# Mutating a minibinder against a CYTH domain protein

The target is a CYTH domain-containing protein from Eubacteriales, and the sequence used here may be one domain of it. The site spans strands, loops and helices, with a cluster of lysines and arginines, a stretch of accessible backbone and a largely nonpolar surface.

Target sequence: MSIEVELKLKIRDKAEITASLKQLGFTEEELVVETDTYYTAAHHDFAALDEALRIRTVENLHTKEQSAVITYKGAKLDQTSMTRKELETEIGDAETGREILEYIGFVPVPPVEKQRQYWKNGTITACVDNVKGLGDYLELEILADEEAQREEALEKLERILNQLGYCMQDTTRTSYLSMLMCRQQAKE

Starting binder, 92 residues: RLLAGGVTEDELKDALKDFLEERFGDDDDDFDFNDDLFDGNPDDEDYVKSSASFLDDDDESFLILAFVYRGNIVNAVINSDGNVAFFLQEPV

All structures and outcomes here are computed rather than measured, so any statement about binding is a prediction from a modeled interface.

The target's basic cluster comprises Lys8, Arg54, Arg56, Lys73 and Arg84. The accessible backbone runs from Thr40 to Ala47, and the nonpolar surface includes Val109, Pro110, Leu177 and Met181. The binder faces these mainly with its third through sixth strands and their loops. Each step makes one mutation in the template, meaning the best binder so far, and is compared with it.

## Step 1: Glutamate 60 to tyrosine

Mutating the binder's glutamate 60 to tyrosine scores far below the template. Glu60, on the fourth strand, hydrogen bonds to the backbone and side chain of target Ser175 and to Ser178. With tyrosine, the binder has no reliable placement. A compact carboxylate can accept hydrogen bonds from several directions, an arrangement that a bulky phenol probably cannot reproduce.

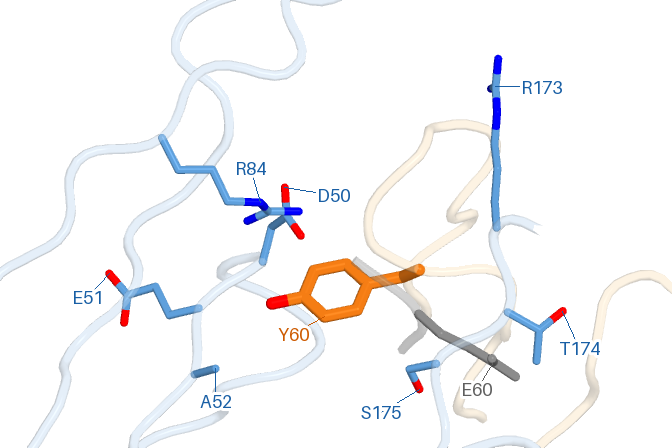
Glutamate 60 to tyrosine, with the old side chain in gray, the new one in orange and target residues, including Asp50, Arg84 and Ser175, in blue. Throughout, dashed lines are the polar contacts of just the one model drawn; only those that persist from model to model count as bonds in the text.

## Step 2: Glutamate 90 to proline

Changing glutamate 90 to proline is predicted to destabilize the complex. Glu90 lies in the binder's terminal loop and only grazes target Arg98 and Glu102, yet the variant's position on the target becomes uncertain. Such light contacts explain little. Proline may restrict the path of the tail, or a weak attraction to Arg98 may be lost.

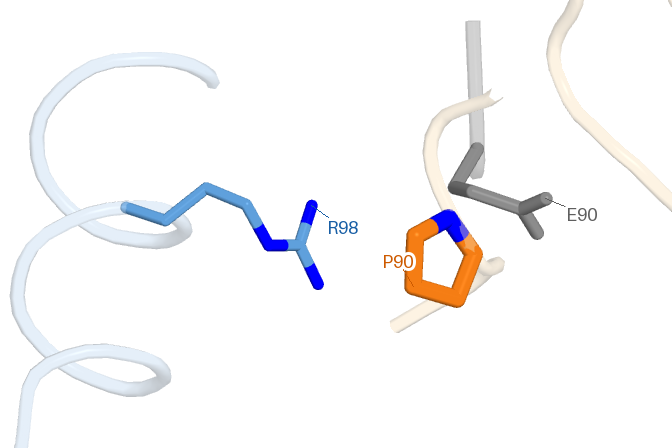
Glutamate 90 to proline, overlaid on the template's pose beside target Arg98.

## Step 3: Aspartate 59 to tryptophan

With aspartate 59 mutated to tryptophan, the design is predicted to bind much more weakly. Asp59 begins the binder's fourth strand and forms a salt bridge with target Arg84. No dependable complex emerges for the variant. Tryptophan removes the complementary charge and brings a large ring into polar surroundings, and either could account for the loss.

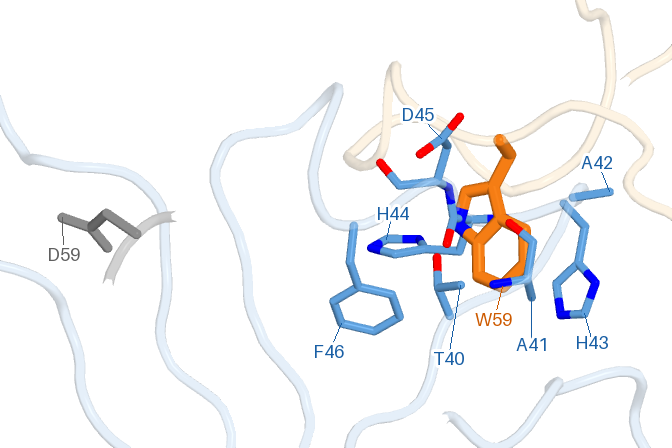
Aspartate 59 to tryptophan, overlaid on the template's pose, with target residues Thr40 through Phe46.

## Step 4: Aspartate 57 to glycine

The mutation of aspartate 57 to glycine scores below the template. From its binder loop, Asp57 forms salt bridges with target Arg54, Arg56 and Lys73 and hydrogen bonds to Tyr38. Glycine has no side chain to offer them, and the binding mode is left unresolved. It also removes a like charge next to target Asp36, but that relief apparently does not make up for the lost attraction.

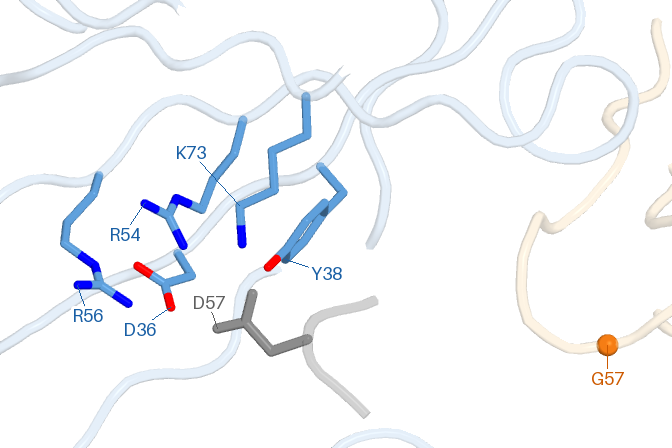
Aspartate 57 to glycine, superimposed on the template's pose among target Asp36, Tyr38, Arg54, Arg56 and Lys73.

## Step 5: Phenylalanine 62 to leucine

Mutating phenylalanine 62 to leucine is predicted to weaken binding. Phe62 projects from the binder's fourth strand onto the target helix bearing Leu177, Ser178 and Met181. The leucine variant cannot be placed with confidence. Since leucine is also hydrophobic, this surface seems to need the reach or flat face of the ring.

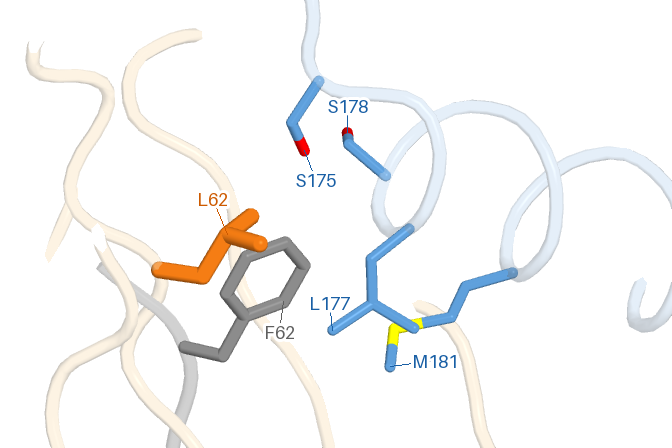
Phenylalanine 62 to leucine, with target Ser175, Leu177, Ser178 and Met181.

## Step 6: Serine 61 to aspartate

The change from serine 61 to aspartate scores below the template. Ser61, on the same binder strand, just brushes target Ala47, and the variant gives no trustworthy pose, so the contacts do not explain the result. Aspartate is generally a poor strand former, and here it adds charge to an already acidic run, which might unsettle the binder itself.

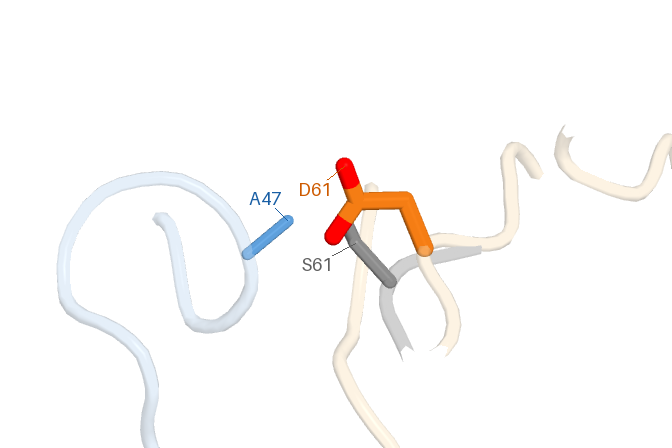
Serine 61 to aspartate, next to target Ala47.

## Step 7: Phenylalanine 87 to leucine

Changing phenylalanine 87 to leucine is predicted to destabilize the complex. On the binder's sixth strand, Phe87 rests against target Val109 and Pro110, whereas the leucine variant has no well-defined position. Aromatic rings stack well on proline, and the smaller, branched side chain probably covers this nonpolar loop less well.

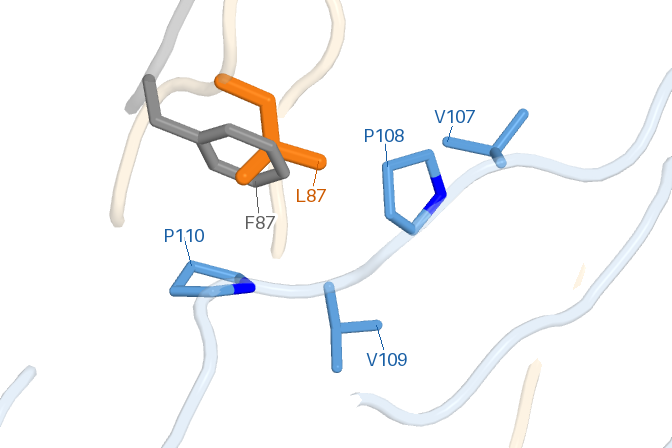
Phenylalanine 87 to leucine, with target Val107, Pro108, Val109 and Pro110.

## Step 8: Leucine 55 to phenylalanine

Mutating leucine 55 to phenylalanine scores about level with the template. Leu55, on the binder's third strand, lies against target Ala47 and Asp50. The larger ring instead meets target Asp50, Glu51, Ala52, Lys73 and Arg84, and the binder shifts.

Binder Val48 now touches target Ala42, and binder Lys13 forms a salt bridge with target Glu188, although binder Asp10 brings a like charge near that glutamate. Meanwhile, binder Ala52 leaves target Thr40 and Ala41, and binder Ser53 loses its backbone hydrogen bond to Thr40. The gains and losses appear to cancel, and the starting design remains the template.

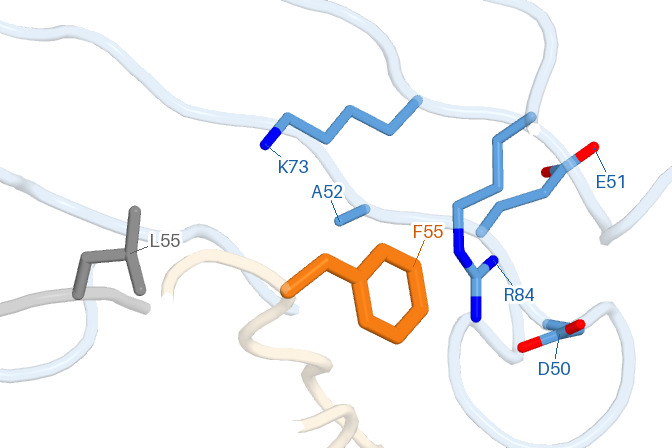
Leucine 55 to phenylalanine, with the old binder overlaid on the new pose near target Asp50, Glu51, Ala52, Lys73 and Arg84.

## Step 9: Aspartate 46 to valine

With aspartate 46 mutated to valine, the design is predicted to bind more tightly. Neither side chain at this binder loop position makes a lasting contact with the target, so the interface offers no direct explanation. Valine may favor a useful conformation leading into the third strand, or a very acidic binder may benefit from shedding a charge. Val46 is carried forward in the new template.

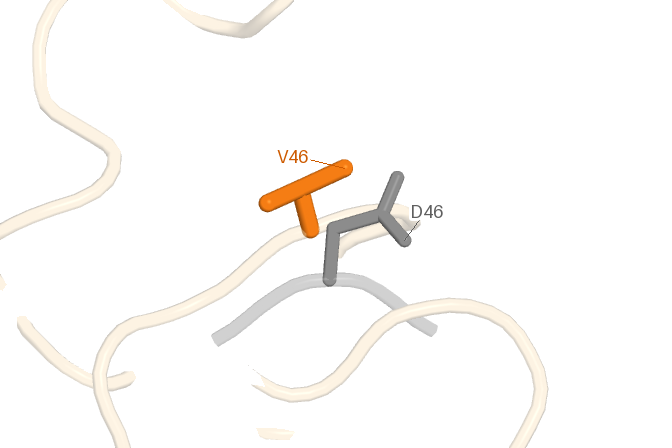
Aspartate 46 to valine, with no target residue near enough to be drawn.

## Step 10: Phenylalanine 54 to proline

The mutation of phenylalanine 54 to proline is predicted to destabilize the complex severely. Phe54, on the binder's third strand, nestles among target Tyr38, Thr40, Val109 and Leu177, linking different parts of the site. The proline variant finds no convincing placement. Proline removes both the aromatic ring and a backbone NH, so lost packing and a distorted strand may both contribute.

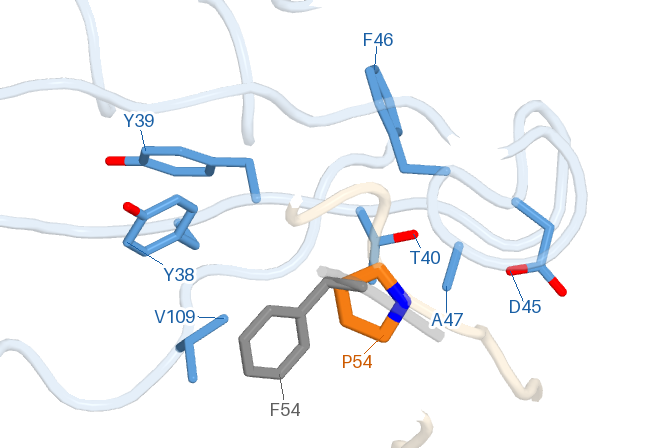
Phenylalanine 54 to proline, overlaid on the template's pose, with target residues including Tyr38, Thr40, Ala47 and Val109.

## Step 11: Valine 84 to leucine

Changing valine 84 to leucine leaves predicted binding essentially unchanged. This residue on the binder's sixth strand hydrogen bonds to target Gln185 through its backbone, and leucine does the same. A main-chain contact is presumably indifferent to so conservative a swap. The template keeps valine.

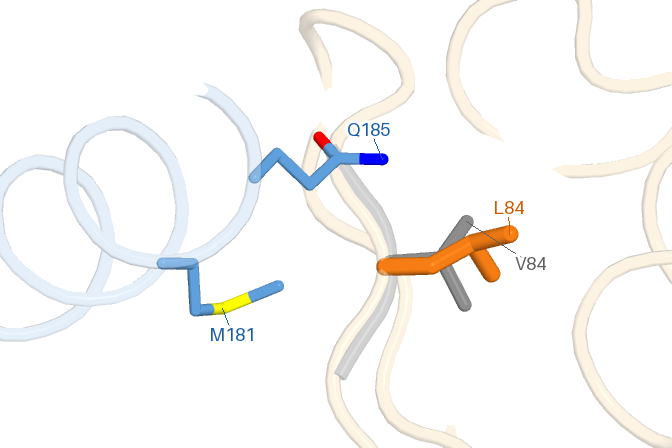
Valine 84 to leucine, near target Met181 and Gln185.

## Step 12: Alanine 52 to serine

Mutating the binder's alanine 52 to serine is predicted to stabilize the complex. Ala52, on the third strand, sits against target Thr40 and Ala41. Serine keeps that fit and adds a hydrogen bond to Thr40. Binder Ser53 also gains a hydrogen bond to the backbone of target Ala47, while binder Phe87 and Gln89 settle against target Val107. The hydroxyl plausibly helps by giving this polar loop a partner with little added bulk. Ser52 joins Val46 in the template.

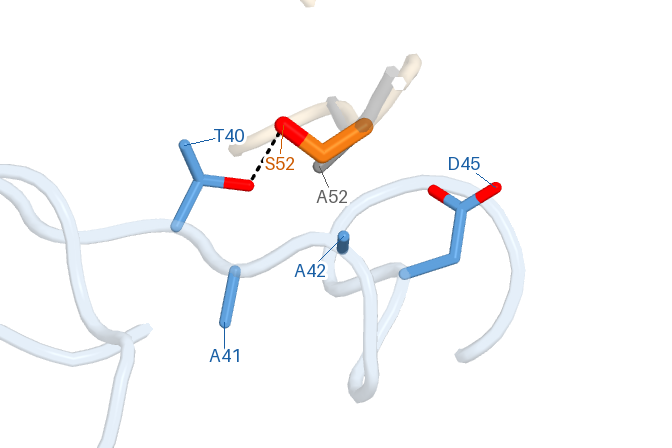
Alanine 52 to serine, with target Thr40, Ala41, Ala42 and Asp45.

## Step 13: Valine 48 to lysine

The change from valine 48 to lysine scores far below the template. Val48, on the binder's third strand, has no persistent target contact, yet the lysine variant cannot be positioned reliably. The cause may lie within the binder, where a long, charged residue replaces a hydrophobic, beta-branched one well suited to a sheet.

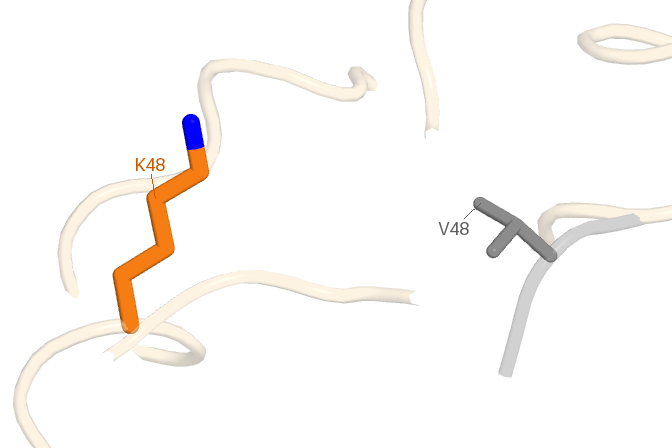
Valine 48 to lysine, overlaid on the template's pose, with no target residue close enough to show.

## Step 14: Isoleucine 64 to alanine

Mutating isoleucine 64 to alanine scores above the template. In the current template, Ile64 on the fourth strand only skims target Thr40 and Val109, whereas alanine fits against Thr40. Binder Ser52 gives up its hydrogen bond and packing with Thr40 for a hydrogen bond to the backbone of target Ala41, and binder Ser53 loses its backbone bond to Thr40.

Farther away, binder Asp57 gains packing against target Arg54, as does binder Phe87 against target Val109. The smaller side chain may let the sheet seat itself better. The template now carries Val46, Ser52 and Ala64.

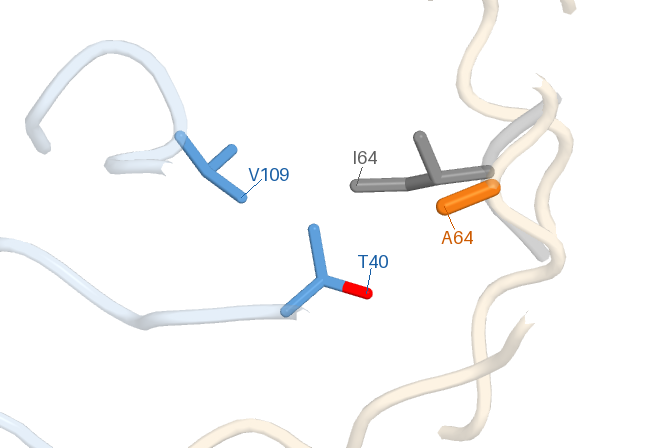
Isoleucine 64 to alanine, with target Thr40 and Val109.

## Step 15: Valine 48 to lysine

On the updated template, mutating valine 48 to lysine is predicted to weaken binding greatly. Binder Val48 still makes no sustained contact with the target, and the variant again lacks a credible pose. The same result with either isoleucine or alanine at binder position 64 fits a structural role for valine, though the contacts cannot establish one.

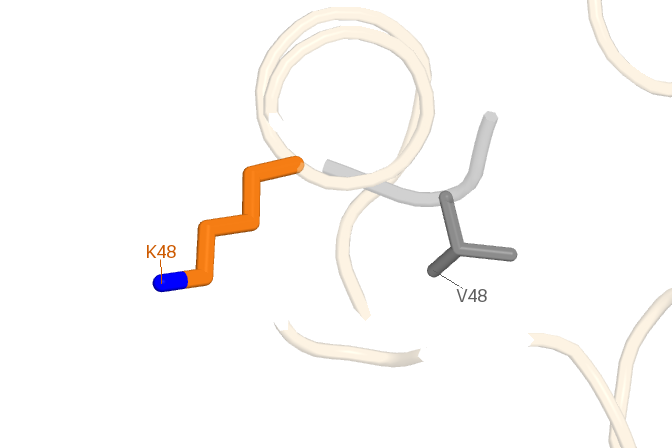
Valine 48 to lysine, superimposed on the template's pose, with no target residue within drawing distance.

## Step 16: Asparagine 83 to valine

With asparagine 83 changed to valine, the design scores about the same as the template. Asn83, on the binder's sixth strand, leans on target Met181 and Cys182 and hydrogen bonds to Gln185. Valine packs against the same residues but loses that hydrogen bond, and the backbone bond from binder Val84 to Gln185 goes too. Nonpolar contact seems to compensate for the lost polar contact, and Asn83 stays.

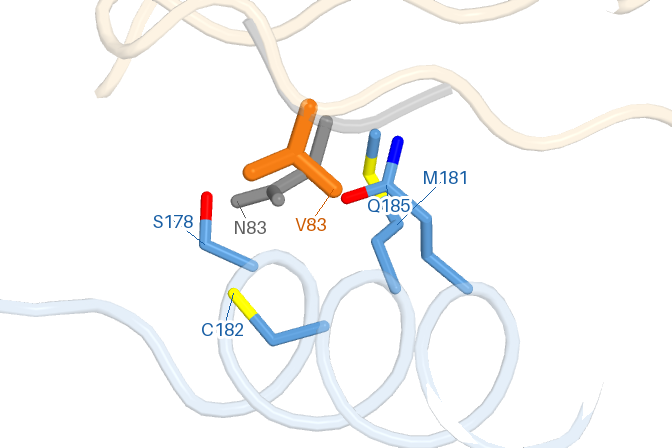
Asparagine 83 to valine, with target Ser178, Met181, Cys182 and Gln185.

## Step 17: Valine 92 to isoleucine

Mutating valine 92 to isoleucine is predicted to leave the complex about as stable as before. At the binder's C terminus, either side chain lies against target Glu102 and Tyr103. The extra carbon finds no new partner, which probably explains the lack of effect, and the mutation is not kept.

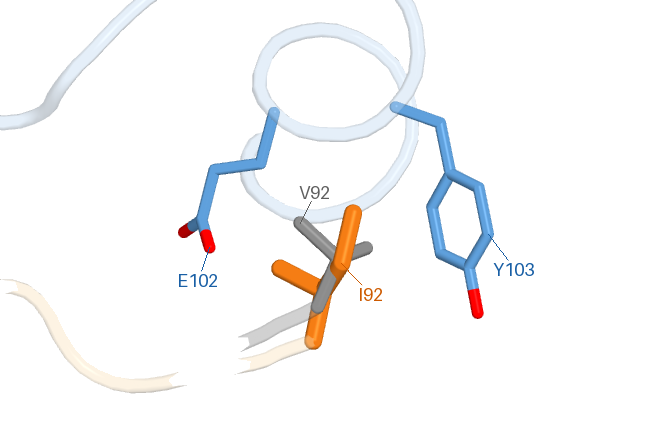
Valine 92 to isoleucine, beside target Glu102 and Tyr103.

## Step 18: Serine 52 to alanine

Returning the binder's serine 52 to alanine scores below the template. Ser52 hydrogen bonds to the backbone of target Ala41, while alanine makes only glancing contact with target Thr40, Ala41, Ala42 and Asp45. Together with step 12, this suggests that the hydroxyl is useful whether its partner is Thr40 or Ala41. Serine is retained.

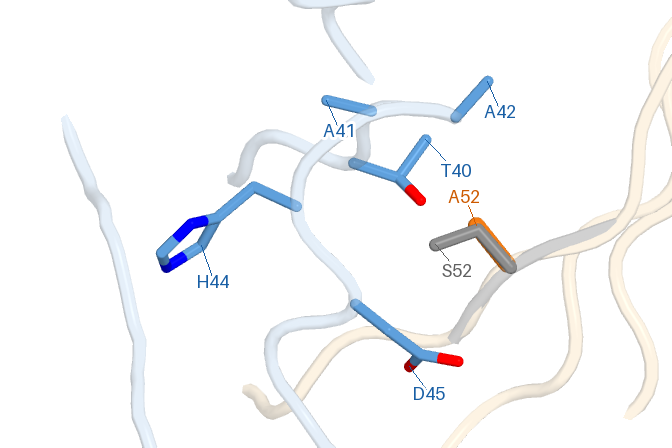
Serine 52 to alanine, with target Thr40, Ala41, Ala42, His44 and Asp45.

## The resulting design

The best design is the template from step 14, which combines aspartate 46 to valine, alanine 52 to serine and isoleucine 64 to alanine. It scores far above the starting design, and its interface is modeled with confidence.

Final sequence: RLLAGGVTEDELKDALKDFLEERFGDDDDDFDFNDDLFDGNPDDEVYVKSSSSFLDDDDESFLALAFVYRGNIVNAVINSDGNVAFFLQEPV

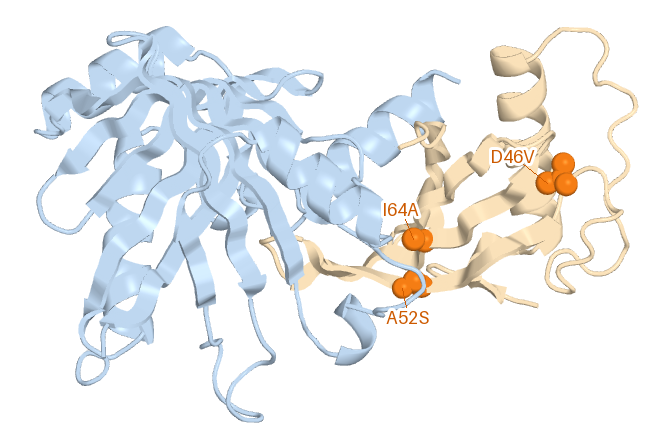
The whole final complex, with the target in pale blue, the binder in pale orange and the side chains that differ from the start as orange spheres.

## What this target wants from a binder

The predictions favor an acidic turn flanked by aromatic residues. Binder Asp57 pairs with target Arg54, Arg56 and Lys73, binder Asp59 with target Arg84, and binder Glu60 with target Ser175 and Ser178. Phenylalanines at binder positions 54, 62 and 87 cover the target surface formed by Tyr38, Val109, Pro110, Leu177 and Met181.

Near target Thr40 and Ala41, the models prefer small binder side chains, with a hydrogen-bonding serine at 52 and alanine at 64. They also favor valine at binder positions 46 and 48, for reasons that direct contacts do not reveal. Binder positions 55, 83, 84 and 92 each tolerate the one hydrophobic replacement tried, with no predicted gain.

The predictions argue against giving up the binder's carboxylates at 57, 59 or 60, shrinking Phe62 or Phe87 to leucine, placing proline at 54 or 90, and putting lysine at 48 or aspartate at 61.